Target, a DUF1540 domain-containing protein from Bacillota: MQVKIHIIRFLYKGEFFMTKIICGVLNCYLNKDKYCCAESIDVTGDGAQSRGATNCETFAKDKGGFKSSAKTIKEQADVSCEANTCVHNEDNKCRSQTIQIHGSSVDKSEETFCTTFRLK

Starting antibody Fv, with heavy chain (HC) and light chain (LC) each numbered sequentially: VH: QVHLVQSGAEVKEPGSSVTVSCKASGGTLSYYTYSWVRQAPGQGLEWMGGISLLKDRTTSAQRFQGRVTFTADESTTTVYMDLSSLRSDDTAVYYCARSSAFKILIPGVGPINALPSWGQGTLVTVSS VL: EIVMTQSPATLSLSSGERATLSCRASRSYGNKFAWYQQKPGQAPRLLIYDVSKLDTGFSARFAGSGSGTEFTLTISSLQSEDSAIYYCQQYTMKGIWTFGQGTKVEIK

This is the structural model for those sequences.
Amino acid sequence: MQVKIHIIRFLYKGEFFMTKIICGVLNCYLNKDKYCCAESIDVTGDGAQSRGATNCETFAKDKGGFKSSAKTIKEQADVSCEANTCVHNEDNKCRSQTIQIHGSSVDKSEETFCTTFRLK
Amino acid sequence: QVHLVQSGAEVKEPGSSVTVSCKASGGTLSYYTYSWVRQAPGQGLEWMGGISLLKDRTTSAQRFQGRVTFTADESTTTVYMDLSSLRSDDTAVYYCARSSAFKILIPGVGPINALPSWGQGTLVTVSS
Amino acid sequence: EIVMTQSPATLSLSSGERATLSCRASRSYGNKFAWYQQKPGQAPRLLIYDVSKLDTGFSARFAGSGSGTEFTLTISSLQSEDSAIYYCQQYTMKGIWTFGQGTKVEIK
Repeated sequence: MQVKIHIIRFLYKGEFFMTKIICGVLNCYLNKDKYCCAESIDVTGDGAQSRGATNCETFAKDKGGFKSSAKTIKEQADVSCEANTCVHNEDNKCRSQTIQIHGSSVDKSEETFCTTFRLK
Repeated sequence: QVHLVQSGAEVKEPGSSVTVSCKASGGTLSYYTYSWVRQAPGQGLEWMGGISLLKDRTTSAQRFQGRVTFTADESTTTVYMDLSSLRSDDTAVYYCARSSAFKILIPGVGPINALPSWGQGTLVTVSS
Repeated sequence: EIVMTQSPATLSLSSGERATLSCRASRSYGNKFAWYQQKPGQAPRLLIYDVSKLDTGFSARFAGSGSGTEFTLTISSLQSEDSAIYYCQQYTMKGIWTFGQGTKVEIK
């Protein structure tokens, strides 16, 4: 039983880590209607002790040059995460079904954070 | 498709500075990160740092502390690397490379931070 | 700084043999790991990114794998055009990026 469950988890881990991303950072070039259009994102915060120490490194300010036809809301995305202190982090991947990214008055990635972060 | 075309070879005196340019023909700078990588004769690859117009950020490797500056000119679609206080062990081929995988013909692909696109290289020789 | 150490320094094999190149990181850091191929007089070419994703223009004979601190490039059936120096690279999100010292692959 335990070996079977481990093998199944390993296979899914190797093919898909798909997480729904709800994003309140409205001026990101990948944001559409509070969702992320990226197929993958990178979250920083090695050794983070709180959600404020996590950041969406994929964030960049929308400068108006990215074509709207390339922005398609993704139901799920691959989330890589350095915050190995988070309960949802397994081998630098996020295992949460949904994450929320927030930030107010954001000019740079360091002003974003993952509110789904939970210290082990 | 974008081609990275670098400026020509240079011969420099110790203590001087060099600027290597990298023109991104057929593209825009705005959604990319440009890295600089050098290779001394018979040696491996050394990442120097780069500039991200996407993130409005520059990063430099520690060993170039205060000697390297990265800039960009969006009107000419050109990025620059300035290396000062040259010494003989700065003799190398200097490459520009572009990080990003917004491949126009592959929808849904997110950013790739590896270095998929490279310039032809610029030999900088610092006389001993 | 994350040091990337490649082995072997040189790999001499006959055409059709399986080549295995290793790269070890000085510490675990995640999956931002790539392989590059460089032929004499040319710029490096991205071969594999994110550990196992093959870049366009390369044969499926090339495969990347690994996790933690140990990463591997495999060439399933070595051909003459595969003679090159192969470099591994880590590109952590906020770190200083580093290359391995290279593995030269040559055909006997």

All structures and binding effects described here came from computation, and none was measured.

## Mutant 1: HC Tyr31His and HC Lys55Ser

Under HC Tyr31His and HC Lys55Ser, predicted binding was worse, so the starting design was kept. In CDR-H1, Tyr31 had lain against target Tyr29, Gly65 and Phe66, hydrogen bonding to the backbone of the last two; histidine only grazed Phe66. In CDR-H2, Lys55 had formed a salt bridge with target Glu57 and hydrogen bonds to Ser109 and the backbone of Glu57 and Phe59. The much shorter serine kept none of these, and the pose shifted. Either loss could have been responsible.

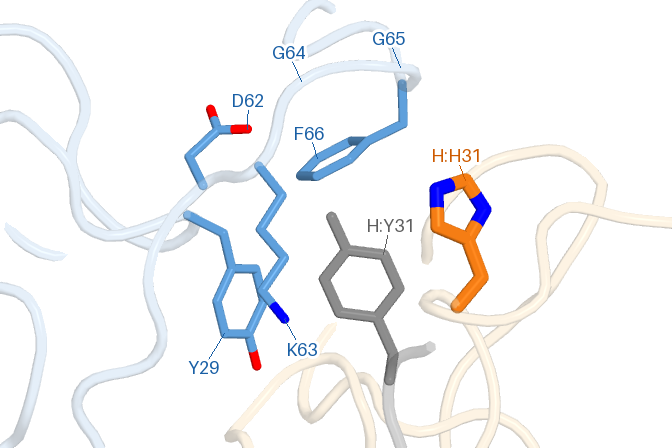
HC Tyr31His near target Tyr29, Gly65 and Phe66, with the old side chain gray, the new one orange and target residues blue. These views use one predicted model apiece and draw its polar contacts as dashes; the discussion ignores those that don't recur across predictions.

## Mutant 2: HC Arg57Gly and HC Phe102His

In the variant with HC Arg57Gly and HC Phe102His, predicted recognition about equalled that of the starting design, and neither change was kept. Glycine gave up the CDR-H2 arginine's salt bridges to target Glu57 and Glu110. In CDR-H3, histidine still rested on target Tyr29 but lost the phenylalanine's contact with Phe66. The contacts do not explain why these losses were tolerated.

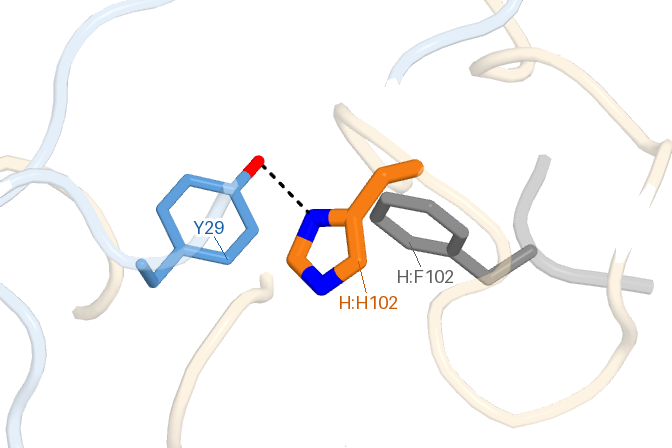
HC Phe102His beside target Tyr29, with the old binder laid onto the new pose.

## Mutant 3: HC Ala101Leu and HC Gly108Asn

The computed effect of HC Ala101Leu with HC Gly108Asn was negligible, and the starting design stood. Neither CDR-H3 position had been in steady contact with the target. Leucine now reached target Tyr29 and asparagine brushed Glu39 and Lys74, but the pose also moved, which may have offset the added contact.

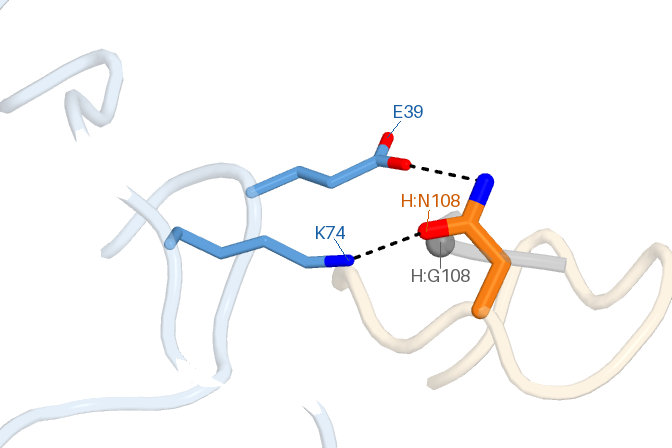
HC Gly108Asn near target Glu39 and Lys74.

## Mutant 4: HC Tyr31Asn

Next to the starting design, HC Tyr31Asn was predicted to bind about equally well, and it was not adopted. Asparagine lost the tyrosine's packing and backbone hydrogen bonds, leaving a glancing contact with target Phe66. The tyrosine therefore seemed dispensable, which pointed to HC Lys55Ser as the likelier problem in mutant 1.

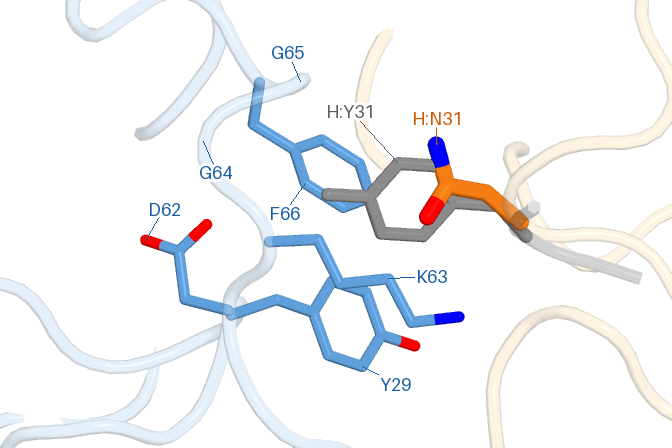
HC Tyr31Asn near target Tyr29, Gly65 and Phe66.

## Mutant 5: HC Arg57Trp and LC Lys94Met

With HC Arg57Trp and LC Lys94Met, predicted binding was far worse, and both were dropped. The arginine had paired with target Glu57 and Glu110, while Lys94, in CDR-L3, had lain against target Thr44 and Glu57 and also paired with Glu110. The mutant could not be placed reliably on the target. Replacing two positive charges with hydrophobic groups probably suited this acidic patch poorly.

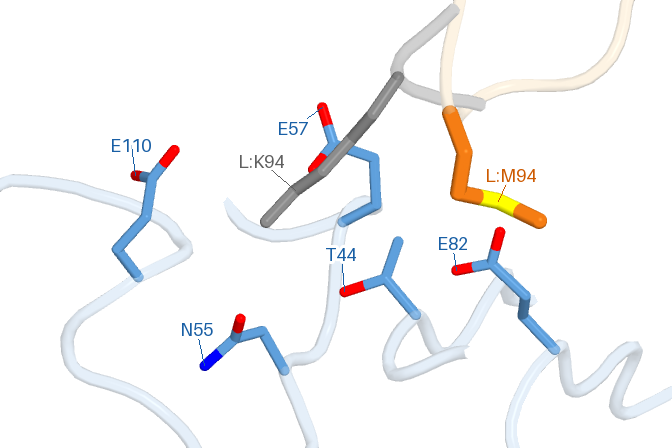
LC Lys94Met with target Thr44, Glu57 and Glu110.

## Mutant 6: HC Tyr31Glu and LC Met93Phe

In the variant carrying HC Tyr31Glu and LC Met93Phe, predicted recognition improved, making it the best design so far. Glu31 made no lasting contact. In CDR-L3, Met93 had covered target Asp42, Val43, Thr44, Ser80 and Glu82; phenylalanine left Val43 and Thr44 and added Cys81, its flat ring plausibly fitting these strands better. Elsewhere, LC Arg27 gained a salt bridge to target Asp46, and HC Lys103 a backbone-to-backbone hydrogen bond with target Glu39. This mutant alone could not divide the credit.

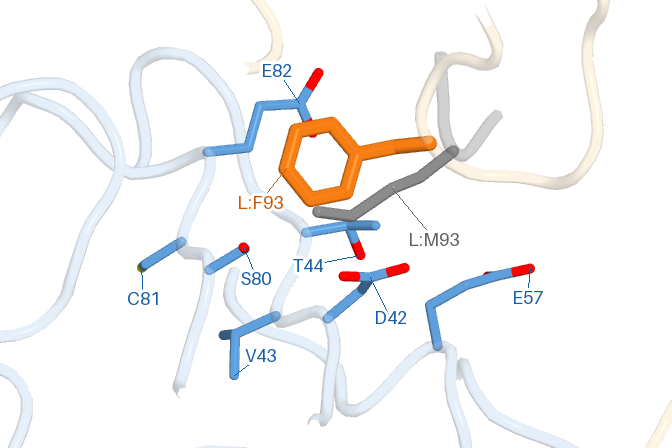
LC Met93Phe against target Asp42, Ser80, Cys81 and Glu82.

## Mutant 7: HC Lys103Tyr and LC Phe93His

For HC Lys103Tyr with LC Phe93His, computed binding decreased, so mutant 6 remained the best design so far. In CDR-H3, tyrosine kept the lysine's contacts with target Tyr29, Glu39 and Thr58, and added packing and a hydrogen bond at Asp42. His93 left target Asp42 but hydrogen bonded to Ser80. The new bonds may not have repaid the loss of a positive charge near acidic residues, or of a nonpolar ring.

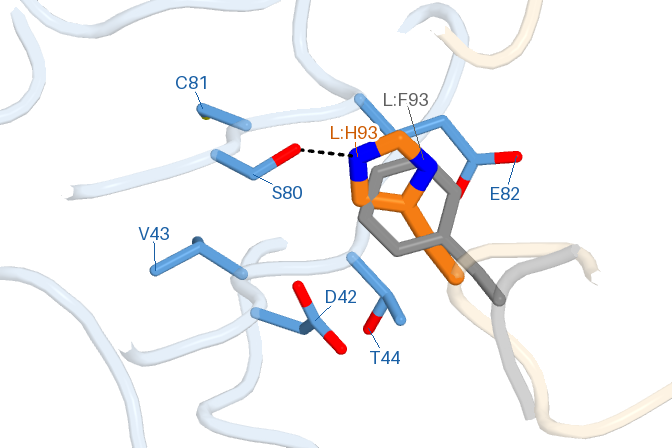
LC Phe93His near target Asp42, Ser80, Cys81 and Glu82.

## Mutant 8: LC Lys32Arg and LC Phe93Met

Compared with mutant 6, the variant with LC Lys32Arg and LC Phe93Met was predicted to bind about as well, and it was set aside. In CDR-L1, arginine preserved the lysine's salt bridge to target Asp42, as its charge would suggest. Methionine traded target Cys81 for Thr44, and LC Lys94 regained its salt bridge to target Glu110.

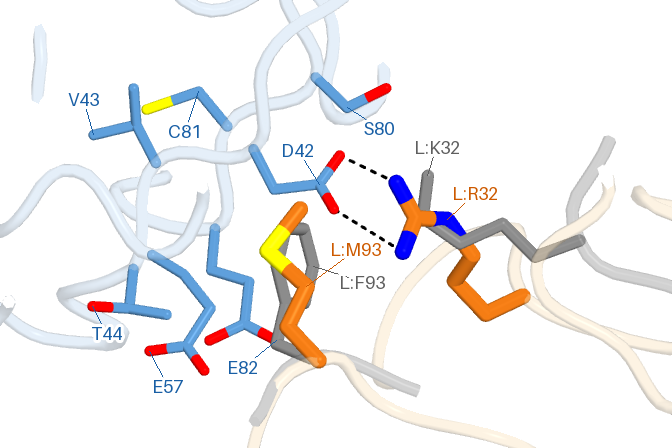
LC Phe93Met and LC Lys32Arg around target Asp42, Thr44, Ser80 and Glu82.

## Mutant 9: HC Leu53Ile and LC Arg27Ile

Under HC Leu53Ile and LC Arg27Ile, predicted binding was essentially unaffected, and neither was retained. In CDR-H2, the backbone hydrogen bond from Leu53 to target Lys63 dwindled to a faint contact. In CDR-L1, Ile27 could not replace the salt bridge to target Asp46 and only skimmed Asn92. Neither polar interaction appeared essential.

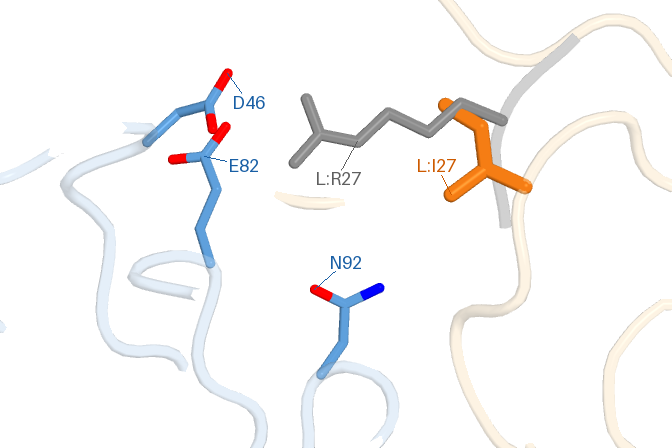
LC Arg27Ile near target Asp46 and Asn92.

## Mutant 10: HC Arg57Phe

In the HC Arg57Phe variant, predicted recognition was poorer than in mutant 6, so the arginine stayed. Its salt bridge to target Glu57 disappeared, and the ring found no steady partner. Since glycine had been tolerated in mutant 2, albeit alongside another change, lost charge may be only part of the reason. A bulky aromatic group may itself be unwelcome here, which would also fit the tryptophan in mutant 5.

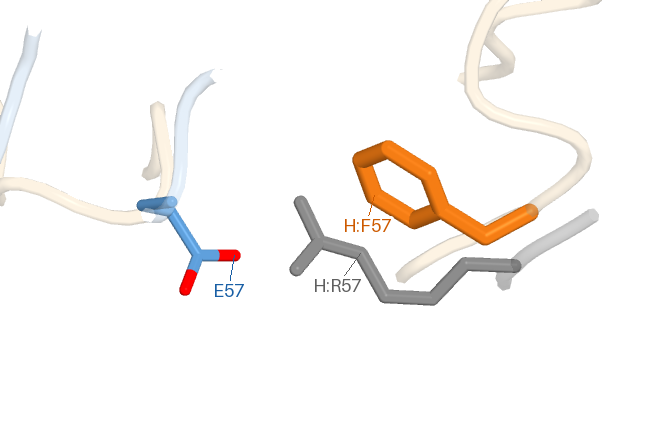
HC Arg57Phe beside target Glu57.

## Mutant 11: LC Phe93Met

The computed effect of LC Phe93Met alone was a decrease in binding, and phenylalanine was kept. Methionine again exchanged target Cys81 for Thr44. LC Lys94 recovered target Glu110, while LC Arg27 lost target Asp46. This isolated position 93 and supported phenylalanine as a source of the gain in mutant 6. It also hinted that LC Arg32 had compensated for methionine in mutant 8.

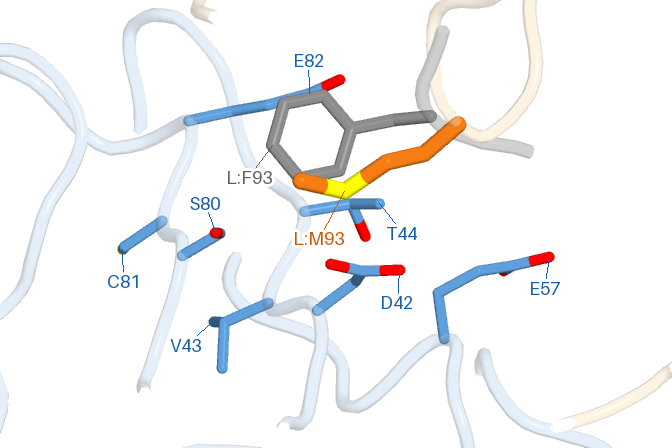
LC Phe93Met against target Asp42, Thr44, Ser80, Cys81 and Glu82.

## Mutant 12: HC Lys55Glu and HC Asp56Leu

Next to mutant 6, the variant with HC Lys55Glu and HC Asp56Leu was predicted to bind far worse, and it was discarded. No dependable pose emerged. Lys55 had donated hydrogen bonds to target Ser109 and the backbone of Glu57 and Phe59, and Asp56 had paired with target Lys63. Glutamate cannot donate those bonds and would probably be repelled by target Glu57, while leucine cannot form a salt bridge.

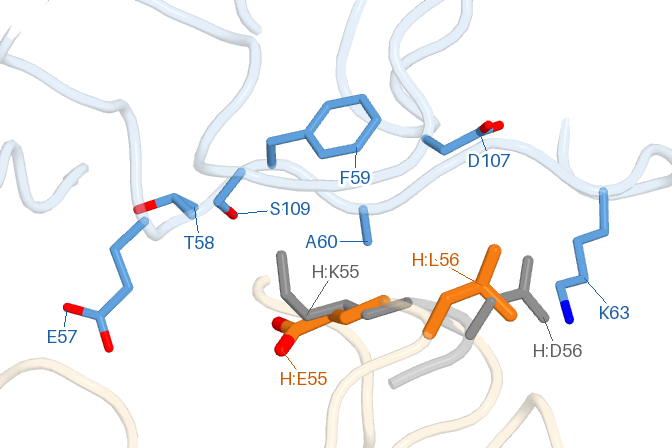
HC Lys55Glu and HC Asp56Leu with target Glu57, Phe59, Lys63 and Ser109.

## Mutant 13: HC Ile104Leu and HC Leu105Pro

With HC Ile104Leu and HC Leu105Pro, predicted binding was better, and this became the best design so far. In CDR-H3, Ile104 had contacted target Leu30, Cys37 and Phe66; leucine kept Leu30 and turned to Tyr29 and Lys71. Pro105 gave up the old contact with target Glu39 and lightly met Ala70. HC Lys103 lost its backbone bond to target Glu39 but settled against Leu30. Proline may have stiffened the loop in a shape that suited this hydrophobic patch, though neither change was tried alone.

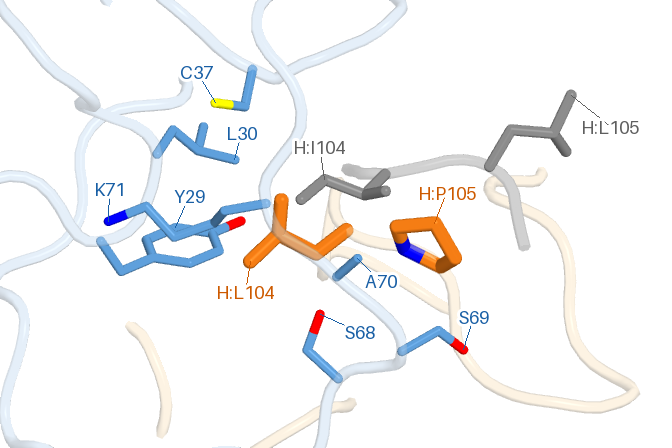
HC Ile104Leu and HC Leu105Pro near target Tyr29, Leu30, Ala70 and Lys71.

## Mutant 14: HC Phe102Lys and LC Ser28Gln

In the variant with HC Phe102Lys and LC Ser28Gln, predicted recognition was far poorer than in mutant 13, and both were rejected. Lys102 still lay against target Tyr29 and Phe66, and CDR-L1 position 28 only grazed target Asn92 before and after. Neighboring contacts rearranged, with HC Lys103 even gaining a salt bridge to target Asp42, so the contacts do not account for the size of the drop. Burying a charge against two aromatic rings is a plausible cause, given that histidine had been tolerated there.

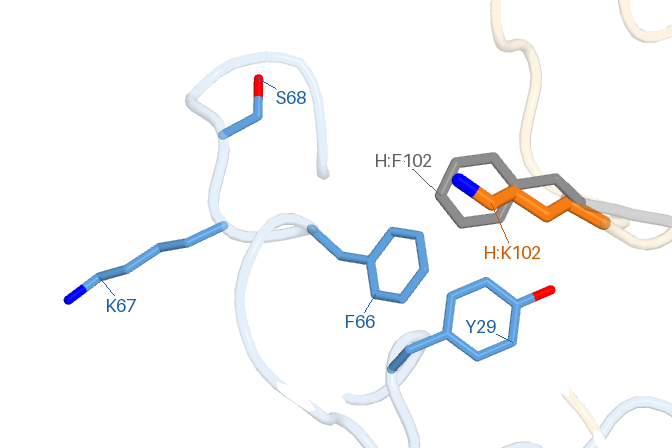
HC Phe102Lys against target Tyr29 and Phe66.

## Mutant 15: LC Tyr91Arg

For LC Tyr91Arg, computed binding increased, making this the best design so far. The CDR-L3 tyrosine had made no steady contact, and arginine only just reached target Asp42. HC Lys103 also gained a hydrogen bond to the backbone of target Ser40. The benefit may have come from extra positive charge near the aspartate, or indirectly from the positioning of CDR-H3.

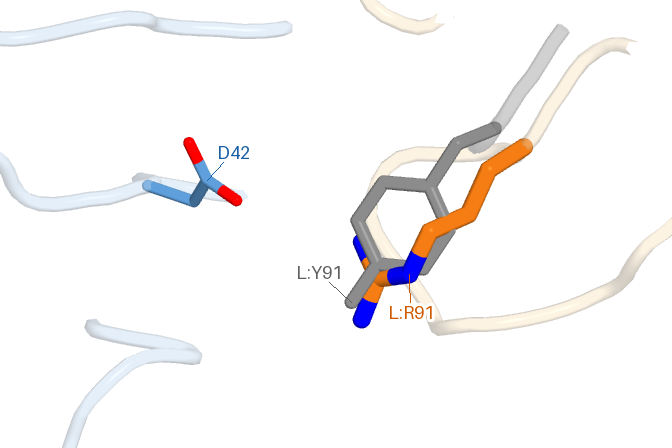
LC Tyr91Arg near target Asp42.

## Mutant 16: HC Lys55Asn and HC Arg57His

Relative to mutant 15, the variant with HC Lys55Asn and HC Arg57His was predicted to bind worse, and it was not kept. Asparagine rested on target Ala60 but lost the lysine's hydrogen bonds to Glu57, Phe59 and Ser109. Histidine lost the salt bridge to target Glu57. Both replacements probably lacked the reach and charge this patch favors.

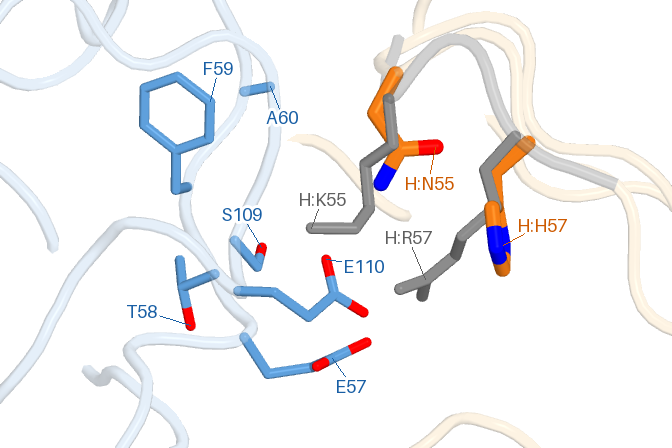
HC Lys55Asn and HC Arg57His near target Glu57, Phe59, Ala60 and Ser109.

## What the target wants

Mutant 15 was the best design overall, with a confidently modelled interface and far better predicted binding than the start. It carried HC Tyr31Glu, HC Ile104Leu, HC Leu105Pro, LC Tyr91Arg and LC Met93Phe.

Final sequence: VH: QVHLVQSGAEVKEPGSSVTVSCKASGGTLSEYTYSWVRQAPGQGLEWMGGISLLKDRTTSAQRFQGRVTFTADESTTTVYMDLSSLRSDDTAVYYCARSSAFKLPIPGVGPINALPSWGQGTLVTVSS VL: EIVMTQSPATLSLSSGERATLSCRASRSYGNKFAWYQQKPGQAPRLLIYDVSKLDTGFSARFAGSGSGTEFTLTISSLQSEDSAIYYCQQRTFKGIWTFGQGTKVEIK

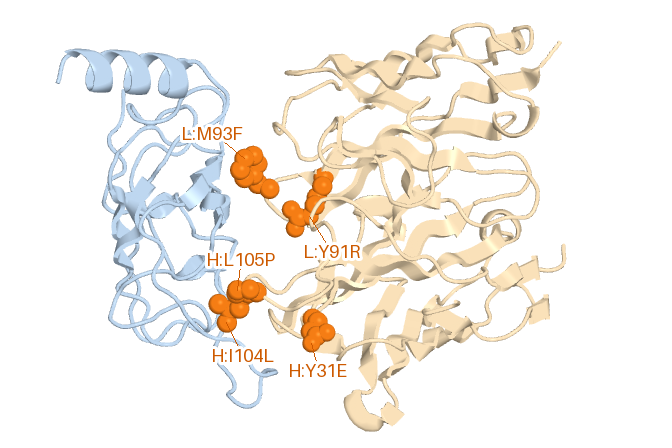
The whole final complex, with the target pale blue, the binder pale orange and the side chains that differ from the start as orange spheres.

The predictions favored long, positive side chains facing the target's acidic residues: HC Lys55 and HC Arg57 near Glu57, and LC Lys32 and LC Arg91 near Asp42. HC Asp56 supplied the opposite charge for target Lys63, while HC Lys103 lay by target Ser40 and LC Lys94 against target Thr44.

They also favored nonpolar packing in two places. HC Leu54, Phe102 and Leu104 covered the patch around target Tyr29, Leu30 and Phe66, with HC Pro105 following in the loop. LC Phe93 lay across target Asp42 and Ser80 to Glu82, where it did better than methionine.

HC position 31 needed no direct contact, and the salt bridge from LC Arg27 seemed optional. The predictions argued against an aromatic ring at HC position 57. On the evidence of paired changes only, they also disfavored shortening or reversing the charge of HC Lys55, stripping several charges from the interface at once, and putting lysine at HC position 102.